Mutational analysis of a minibinder against a bacterial DUF167 domain-containing protein

The target was a bacterial DUF167 domain-containing protein.

Target sequence: MKITIRVKPGAKKDFLERMSDGTFVVKVRAKAEDGKANEAVRELIADEFKISKSRIKILSPRSRIKIVEIE

Starting binder sequence: NPEDEEFLKEMKEHKDKFAEYVKNGNKQGAIEELAYMMERAIEIAPKKEKYIVNKFESIAESVLDNKGTVESMMKALDDIIKIVLQ

The two are predicted to dock like this:
């Protein structure tokens, strides 16, 4: 299963929002595209889907528009 | 050169798929095609990675925000391809 995530930096808290078009917005405190932003994305997706972080692959880690694969 | 010709052929195929996804309102398909083209462009011109990523993100944001036209997005893709091959 593949999902599209839009990462927005500079938030007061890390949180995830499911959009009506089936995409997700992840707001992070960290700067986008560093290791902390990608780890925040992984943690938020794991919590949202109630799955292990090991099942989550970020296919476009360098972009703020991420495709995430859940295995 | 043959590498450039193969790149152009591949990009045309994926540009056409992207345009179809946008016209059909298929955001997931459109973003997947953009991501594929972005990775191919980085492979061809790795020293231009920051430029390539920035430009593909802008097109993706237009798709997600329902902004722009298929024509303006296709022109933006063509402009990226020209820079990649410079």
């Amino acid at each position: 299963m593949k999902i599209t995530i839009r990462v927005k930096p500079g938030a007061k808290k890390d949180f995830l929002e499911r959009m009506s078009d089936g995409t997700f917005v992840v707001k992070v405190r960290a700067k986008a595209e560093d290791g902390k932003a990608n780890e925040a994305v992984r943690e938020l997706i794991a919590d949202e889907f109630k799955i292990s972080k090991s099942r989550i692959k970020i296919l476009s880690p360098r972009s703020r528009i991420k495709i995430v694969e859940i295995e | 050169n043959p590498e450039d010709e193969e790149f152009l052929k591949e990009m045309k195929e994926h540009k056409d798929k992207f345009a179809e996804y946008v016209k059909n309102g298929n955001k997931q398909g459109a973003i997947e095609e953009l991501a594929y083209m972005m990775e191919r462009a980085i492979e061809i011109a790795p020293k231009k990675e920051k430029y390539i990523v920035n430009k593909f993100e802008s097109i993706a944001e237009s798709v997600l925000d329902n902004k722009g036209t298929v024509e303006s997005m296709m022109k933006a893709l063509d402009d990226i391809i020209k820079i990649v091959l410079q």

All structures and outcomes described here were predicted by computation, and none was measured in an experiment.

(1) The first mutant carried Ala35→His in helix 2 of the binder, where the alanine had only grazed target Ile67. The mutation was expected to help, and this mutant replaced the starting design as the baseline. The histidine lay against target Leu59, Ser60 and Ile67, which suggested that its ring filled space beyond the reach of a methyl group.

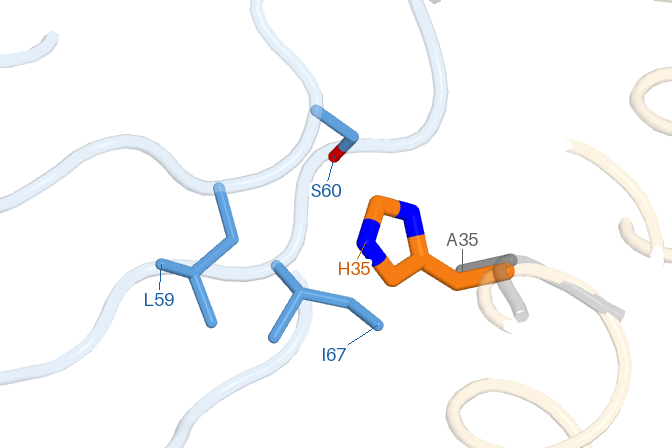
Ala35→His beside target Leu59, Ser60 and Ile67, with the old side chain in gray, the new one in orange and target residues in blue. Only one of the repeated predictions is pictured each time, with dashes for its possible hydrogen bonds; the text counts only contacts that most of the models share.

(2) Gln28→Phe/Glu57→Leu altered helices 2 and 3. Gln28 had touched target Ile3 and hydrogen-bonded to Thr4, including its backbone. Glu57 had hydrogen-bonded to target Ser63 and the Arg64 backbone, and formed a salt bridge with Arg64. The pair was expected to hurt severely and was discarded. No reliable bound arrangement emerged. Neither hydrophobic side chain could supply those polar bonds, a plausible cause, though their separate costs were unknown.

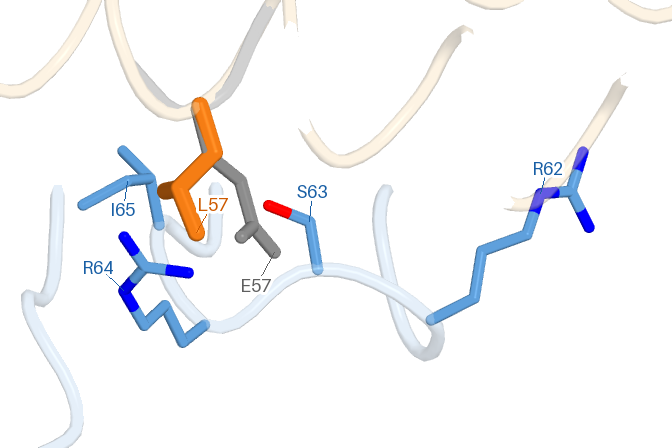
Glu57→Leu, overlaid on the baseline's pose, with target Arg62, Ser63, Arg64 and Ile65.

(3) In helix 3, Leu64→Lys/Asp65→Ser replaced a leucine resting on target Arg6 and Ile65 and an aspartate paired with that same arginine. These mutations were expected to hurt greatly, so the baseline stood. The binder could not be placed on the target with confidence. Removing a negative charge and adding a positive one beside an arginine may have turned attraction into repulsion.

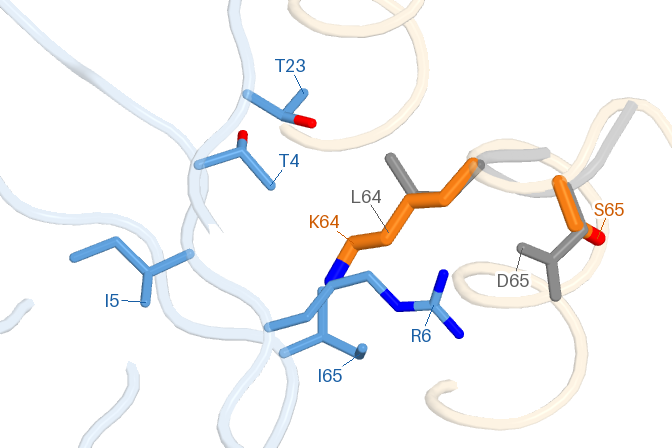
Leu64→Lys/Asp65→Ser, overlaid on the baseline's pose, with target Thr4, Ile5, Arg6, Thr23 and Ile65.

(4) Val22→Ala shortened a helix 1 residue that had no lasting contact with the target. Little change was expected, and the valine was retained. The alanine also stayed clear of the target, which probably explained the indifference.

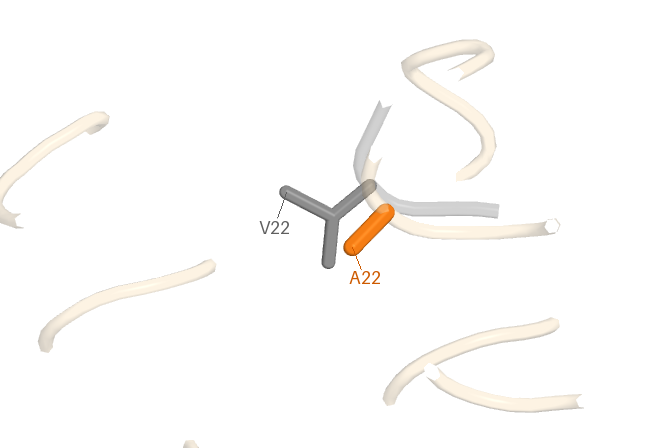
Val22→Ala, with no target residue near enough to be drawn.

(5) Glu61→Met removed a helix 3 carboxylate that had formed a salt bridge with target Arg64. It was expected neither to help nor to hurt and was not adopted. The methionine settled against target Ile65, while binder Glu57 lost its hydrogen bond to target Ser63. The new hydrophobic contact may have roughly offset the polar losses.

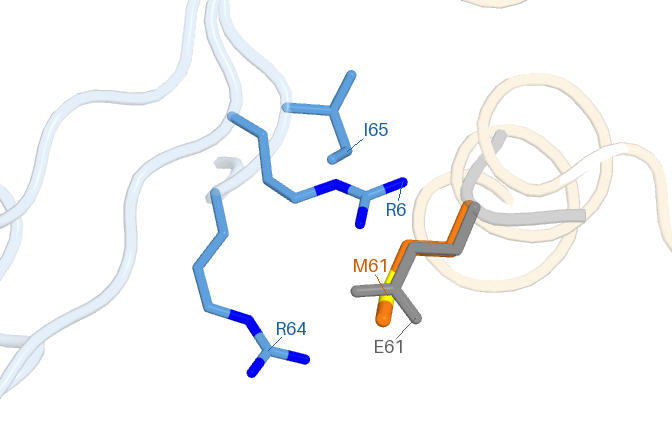
Glu61→Met with target Arg6, Arg64 and Ile65.

(6) Gln28→Glu/Glu49→Asp changed the glutamine that engaged target Ile3 and Thr4, along with a helix 3 glutamate that formed a salt bridge with target Arg62. The combination was expected to hurt and was set aside. Glu28 only brushed target Thr4, and Asp49 made no persistent contact. Glutamate lacks the amide hydrogen-bond donor of glutamine, and aspartate was perhaps too short to reach the arginine, but this mutant could not separate the two effects.

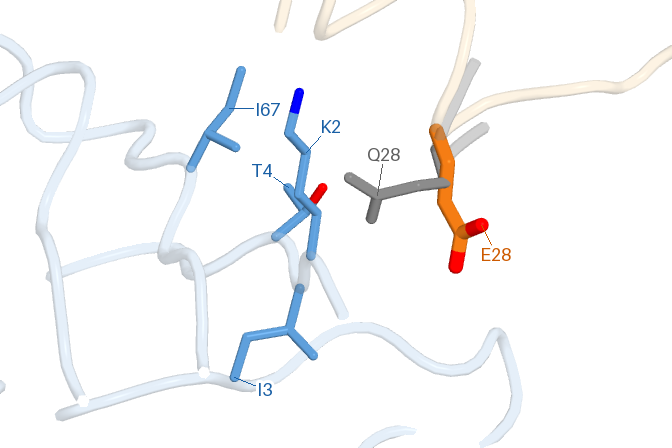
Gln28→Glu with target Lys2, Ile3, Thr4 and Ile67.

(7) Ile31→Val trimmed one carbon from a helix 2 side chain lying against target Thr4 and Ile67. The expected effect was neutral, and the baseline kept its isoleucine. Valine reached both of the same residues, so the smaller branched side chain appeared sufficient.

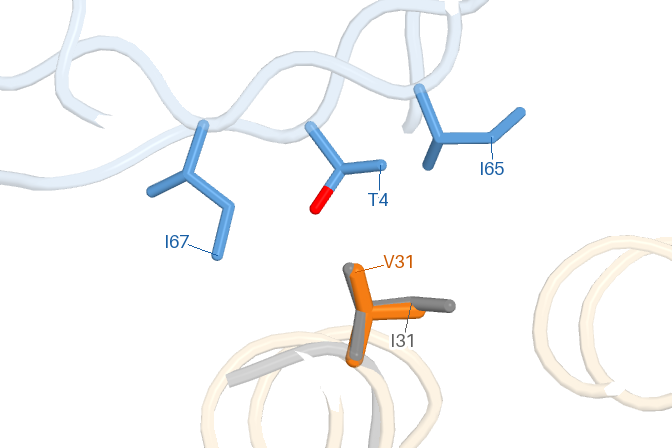
Ile31→Val with target Thr4, Ile65 and Ile67.

(8) Gln28→Ser altered only the residue that touched target Ile3 and hydrogen-bonded to Thr4. Serine was expected to hurt, and glutamine stayed. The hydrogen bonds disappeared, leaving a marginal contact with target Thr4. Taken with the similar loss of contacts for glutamate, this suggested that engaging the target strand required both the length and the amide of glutamine.

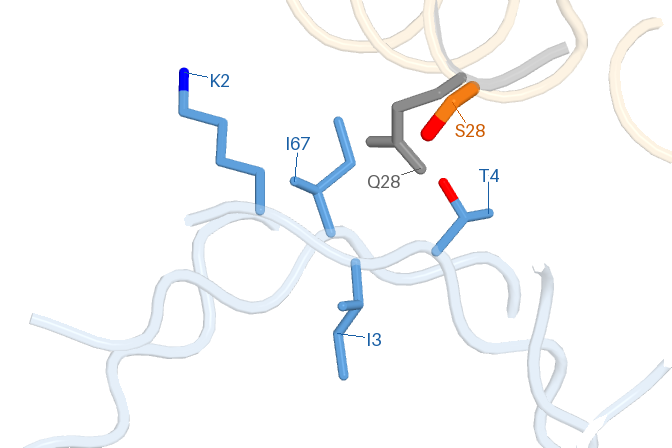
Gln28→Ser with target Lys2, Ile3, Thr4 and Ile67.

(9) Ala60→Val/Glu61→Trp enlarged two neighbors in helix 3, the first of which had sat against target Ile65 and the second of which had paired with target Arg64. Together they were expected to hurt badly, and neither was kept. The prediction gave no dependable binding geometry. The added bulk may have prevented the helix from approaching the target, although either residue could have been responsible.

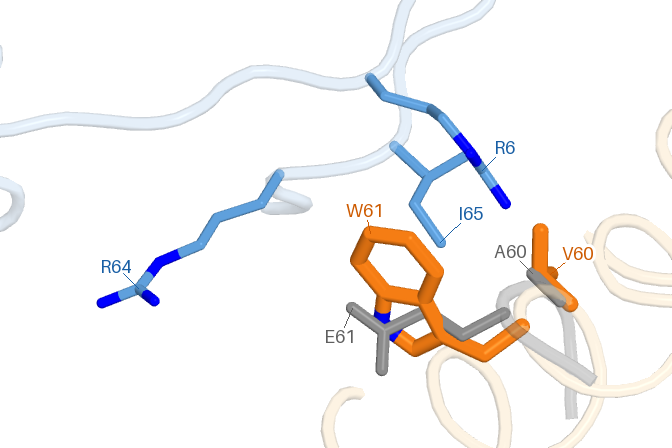
Ala60→Val/Glu61→Trp with target Arg6, Arg64 and Ile65.

(10) In helix 2, Glu32→Gln/His35→Leu replaced a glutamate touching target Ile67 and the histidine touching target Leu59, Ser60 and Ile67. No appreciable difference was expected, so the baseline remained. Gln32 kept the Ile67 contact and hydrogen-bonded to target Lys2, while Leu35 met target Ser60 and Lys66. Binder Met38 reached target Arg62 and Ser63, but binder Gln28 left target Ile3 and Thr4 for Lys2. Gains and losses apparently balanced across a rearranged interface.

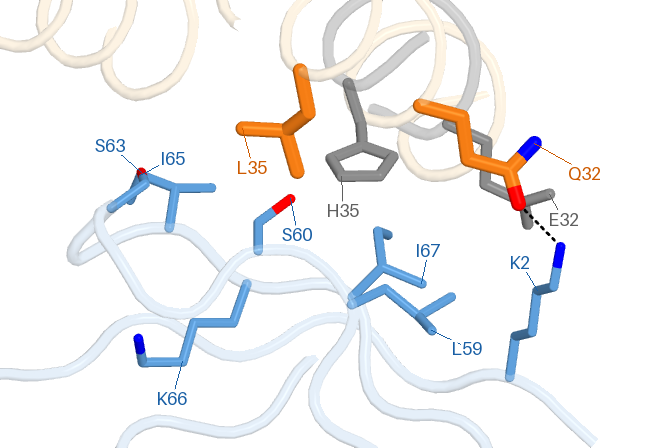
Glu32→Gln/His35→Leu with target Lys2, Leu59, Ser60, Lys66 and Ile67 among the residues drawn.

(11) Lys27→Phe/Glu61→Arg changed two residues that formed salt bridges, Lys27 in helix 2 with target Asp21 and Glu61 with target Arg64. This pair was expected to hurt markedly and was dropped. Phe27 lay on target Thr4 and Thr23, and Arg61 scarcely reached target Arg6 and Ile65. Binder Gln28 lost target Ile3 and its bond to the Thr4 backbone, and binder Ile31 also lost Thr4. Lost charge pairing, repulsion between arginines and displacement by the phenyl ring could all have contributed.

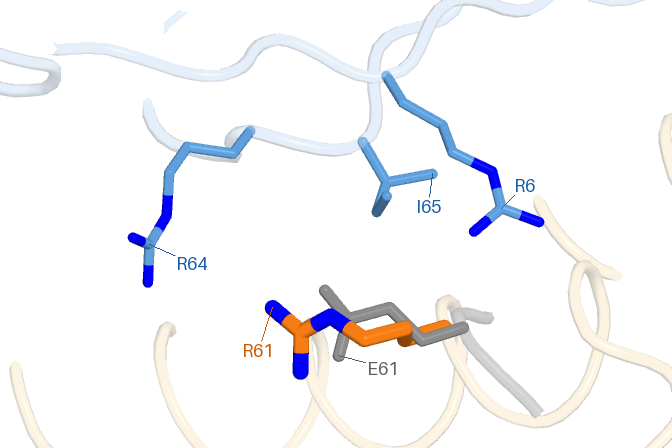
Glu61→Arg with target Arg6, Arg64 and Ile65.

(12) Glu49→Ala truncated the side chain paired with target Arg62. The mutation was expected to leave binding much as it was, and it was not carried forward. Alanine made only glancing contact with that arginine, and binder Leu64 lost its contact with target Arg6. The salt bridge thus seemed dispensable, making Gln28→Glu the likelier source of the harm in mutant 6.

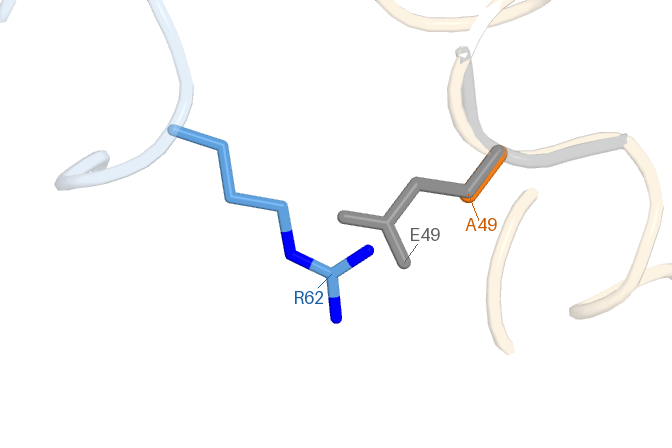
Glu49→Ala with target Arg62.

(13) Glu49→Trp/Val53→Ile changed two helix 3 residues that met target Arg62, the glutamate through a salt bridge and the valine through packing. The two were expected to help, and both joined His35 in the baseline. Trp49 rested against target Arg62, and Ile53 covered target Arg62 and Ser63. An indole ring can interact favorably with arginine, and the larger side chains probably fitted this loop more fully, but neither mutation was tested alone.

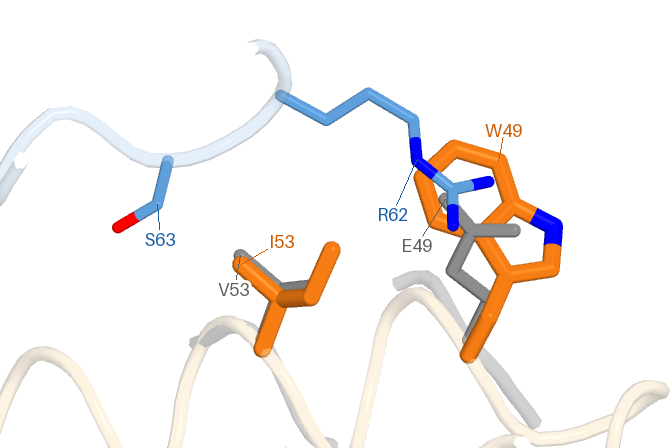
Glu49→Trp/Val53→Ile with target Arg62 and Ser63.

(14) Glu61→Asp shortened a residue that, in the new baseline, lay against target Arg6 and formed salt bridges with both Arg6 and Arg64. Expected to help, the mutation was taken into the baseline. Aspartate kept both bridges without the packing contact, while binder Glu57 stopped packing against target Ser63 and binder Leu64 lost target Ile65. These contacts did not explain the gain, although a less flexible side chain might have held the same charge pairs at a lower entropic cost.

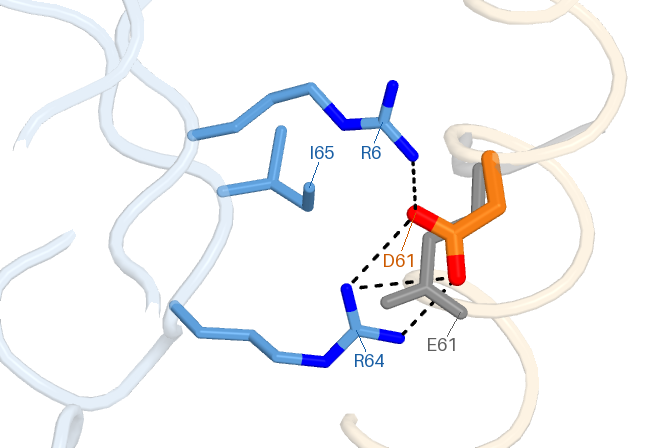
Glu61→Asp with target Arg6, Arg64 and Ile65.

(15) Asp61→Trp put an aromatic residue in place of the aspartate bridging target Arg6 and Arg64. It was expected to hurt severely, and aspartate was retained. Tryptophan lay against target Arg6 and Ile65. Binder Leu64 gained a backbone hydrogen bond to target Arg6 and contact with Ile65, whereas binder Glu57 lost its packing against target Arg64 and Ile65. Since uncharged methionine had been tolerated in an earlier baseline, the bulk of the ring probably mattered in addition to the lost charge.

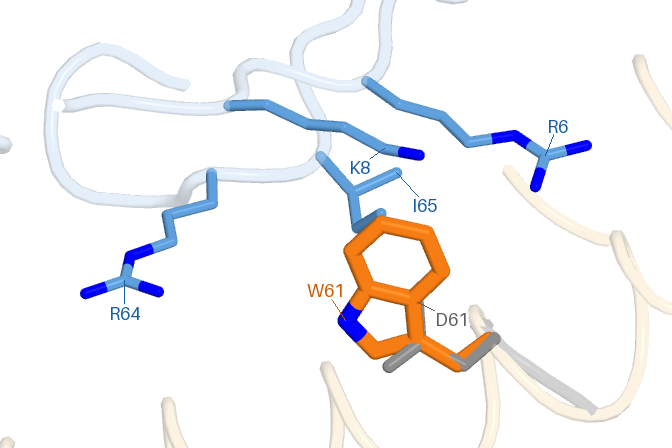
Asp61→Trp with target Arg6, Lys8, Arg64 and Ile65.

(16) Leu64→Phe enlarged the residue resting on target Arg6. The substitution was expected to hurt and went no further. Phenylalanine touched target Thr4, Arg6, Thr23 and Ile65, a broader footprint that did not account for the outcome. The rigid ring may have fitted this surface less comfortably than leucine.

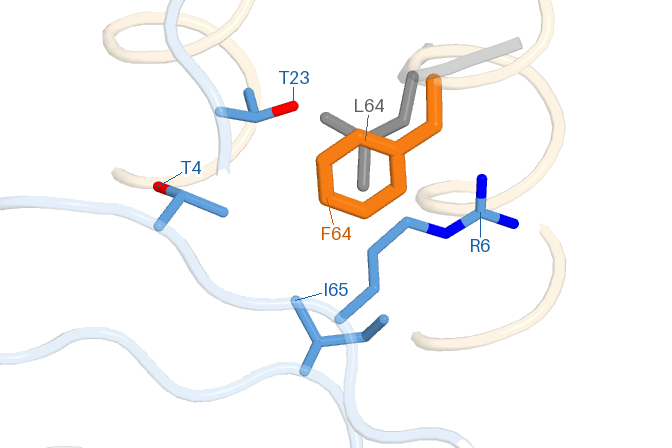
Leu64→Phe with target Thr4, Arg6, Thr23 and Ile65.

(17) Asp61→Glu/Leu64→Met replaced the aspartate paired with target Arg6 and Arg64 and the leucine lying on Arg6. In combination they were expected to hurt greatly, leaving the baseline unchanged. Glu61 bridged only target Arg64 and touched Ile65, while Met64 moved to target Thr4, Thr23 and Ile65. Binder Gln28 exchanged target Ile3 for Lys2 and lost its bond to the Thr4 backbone. Binder Ile31 shifted from target Thr4 to Ile65, whose backbone gained a hydrogen bond with binder His35. Reversing mutant 14 likely explained part of the loss, and methionine may have added to it by intruding near target Thr4, as phenylalanine had.

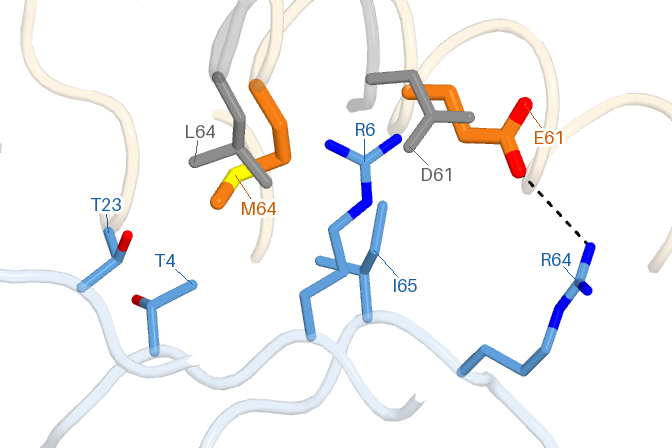
Asp61→Glu/Leu64→Met with target Thr4, Arg6, Thr23, Arg64 and Ile65.

(18) Glu13→Lys reversed the charge of a helix 1 residue that had no stable contact with the target. It was expected to make essentially no difference and was not retained. Binder Glu57 regained its packing against target Ser63, but the lysine itself remained away from the interface, presumably too distant for its charge to matter.

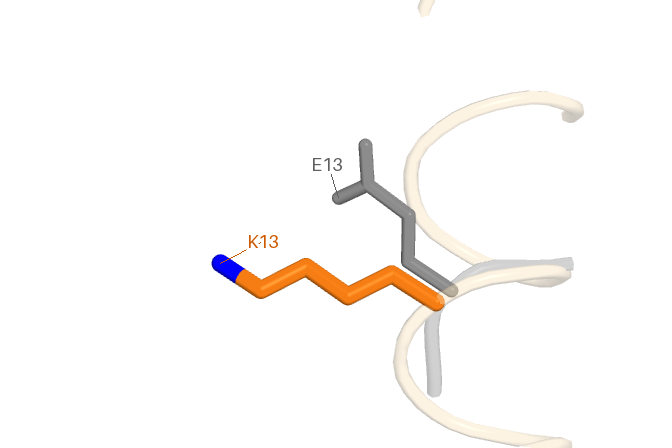
Glu13→Lys, with no target residue near enough to be drawn.

The best design overall was mutant 14, which carried Ala35→His/Glu49→Trp/Val53→Ile/Glu61→Asp. Relative to the starting design, these mutations together were expected to help greatly, and the interface was predicted with confidence.

Final binder sequence: NPEDEEFLKEMKEHKDKFAEYVKNGNKQGAIEELHYMMERAIEIAPKKWKYIINKFESIADSVLDNKGTVESMMKALDDIIKIVLQ

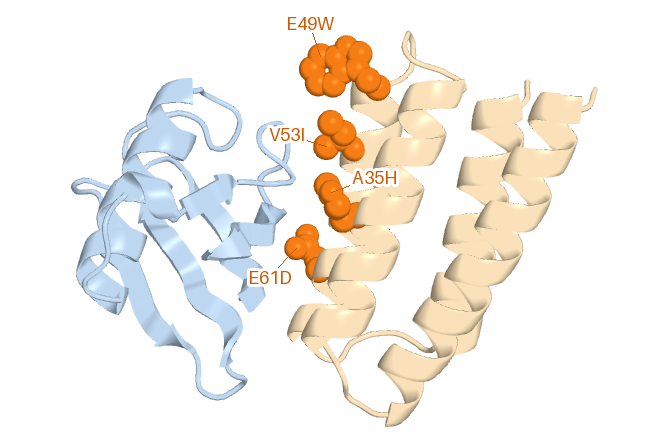
The final complex, with the target in pale blue, the binder in pale orange and side chains that differ from the start as orange spheres.

The predictions favored an interface carried by binder helices 2 and 3. In helix 2, they favored glutamine at position 28 for hydrogen bonds to target Thr4, isoleucine or valine at 31 against target Thr4 and Ile67, and a residue larger than alanine at 35 near target Ser60. Histidine served there, as did leucine when accompanied by Gln32. In helix 3, they favored tryptophan at 49 together with isoleucine at 53 against target Arg62, a short acid at 61 between target Arg6 and Arg64, and leucine at 64 on target Arg6.

The preferred design also kept binder Lys27 opposite target Asp21, Glu57 bonded to target Ser63 and Arg64, Ala60 against target Ile65, and Asp65 paired with target Arg6. Each of these was changed only within a strongly unfavorable double mutant, so its individual importance remained an inference. The predictions argued against serine at 28 and aromatic rings at 61 or 64 and, less directly, against positive charge facing target Arg6 and Arg64. Added bulk was favored near the target loop running from Leu59 to Ser63, whereas near target Arg6 a compact acidic side chain fared best.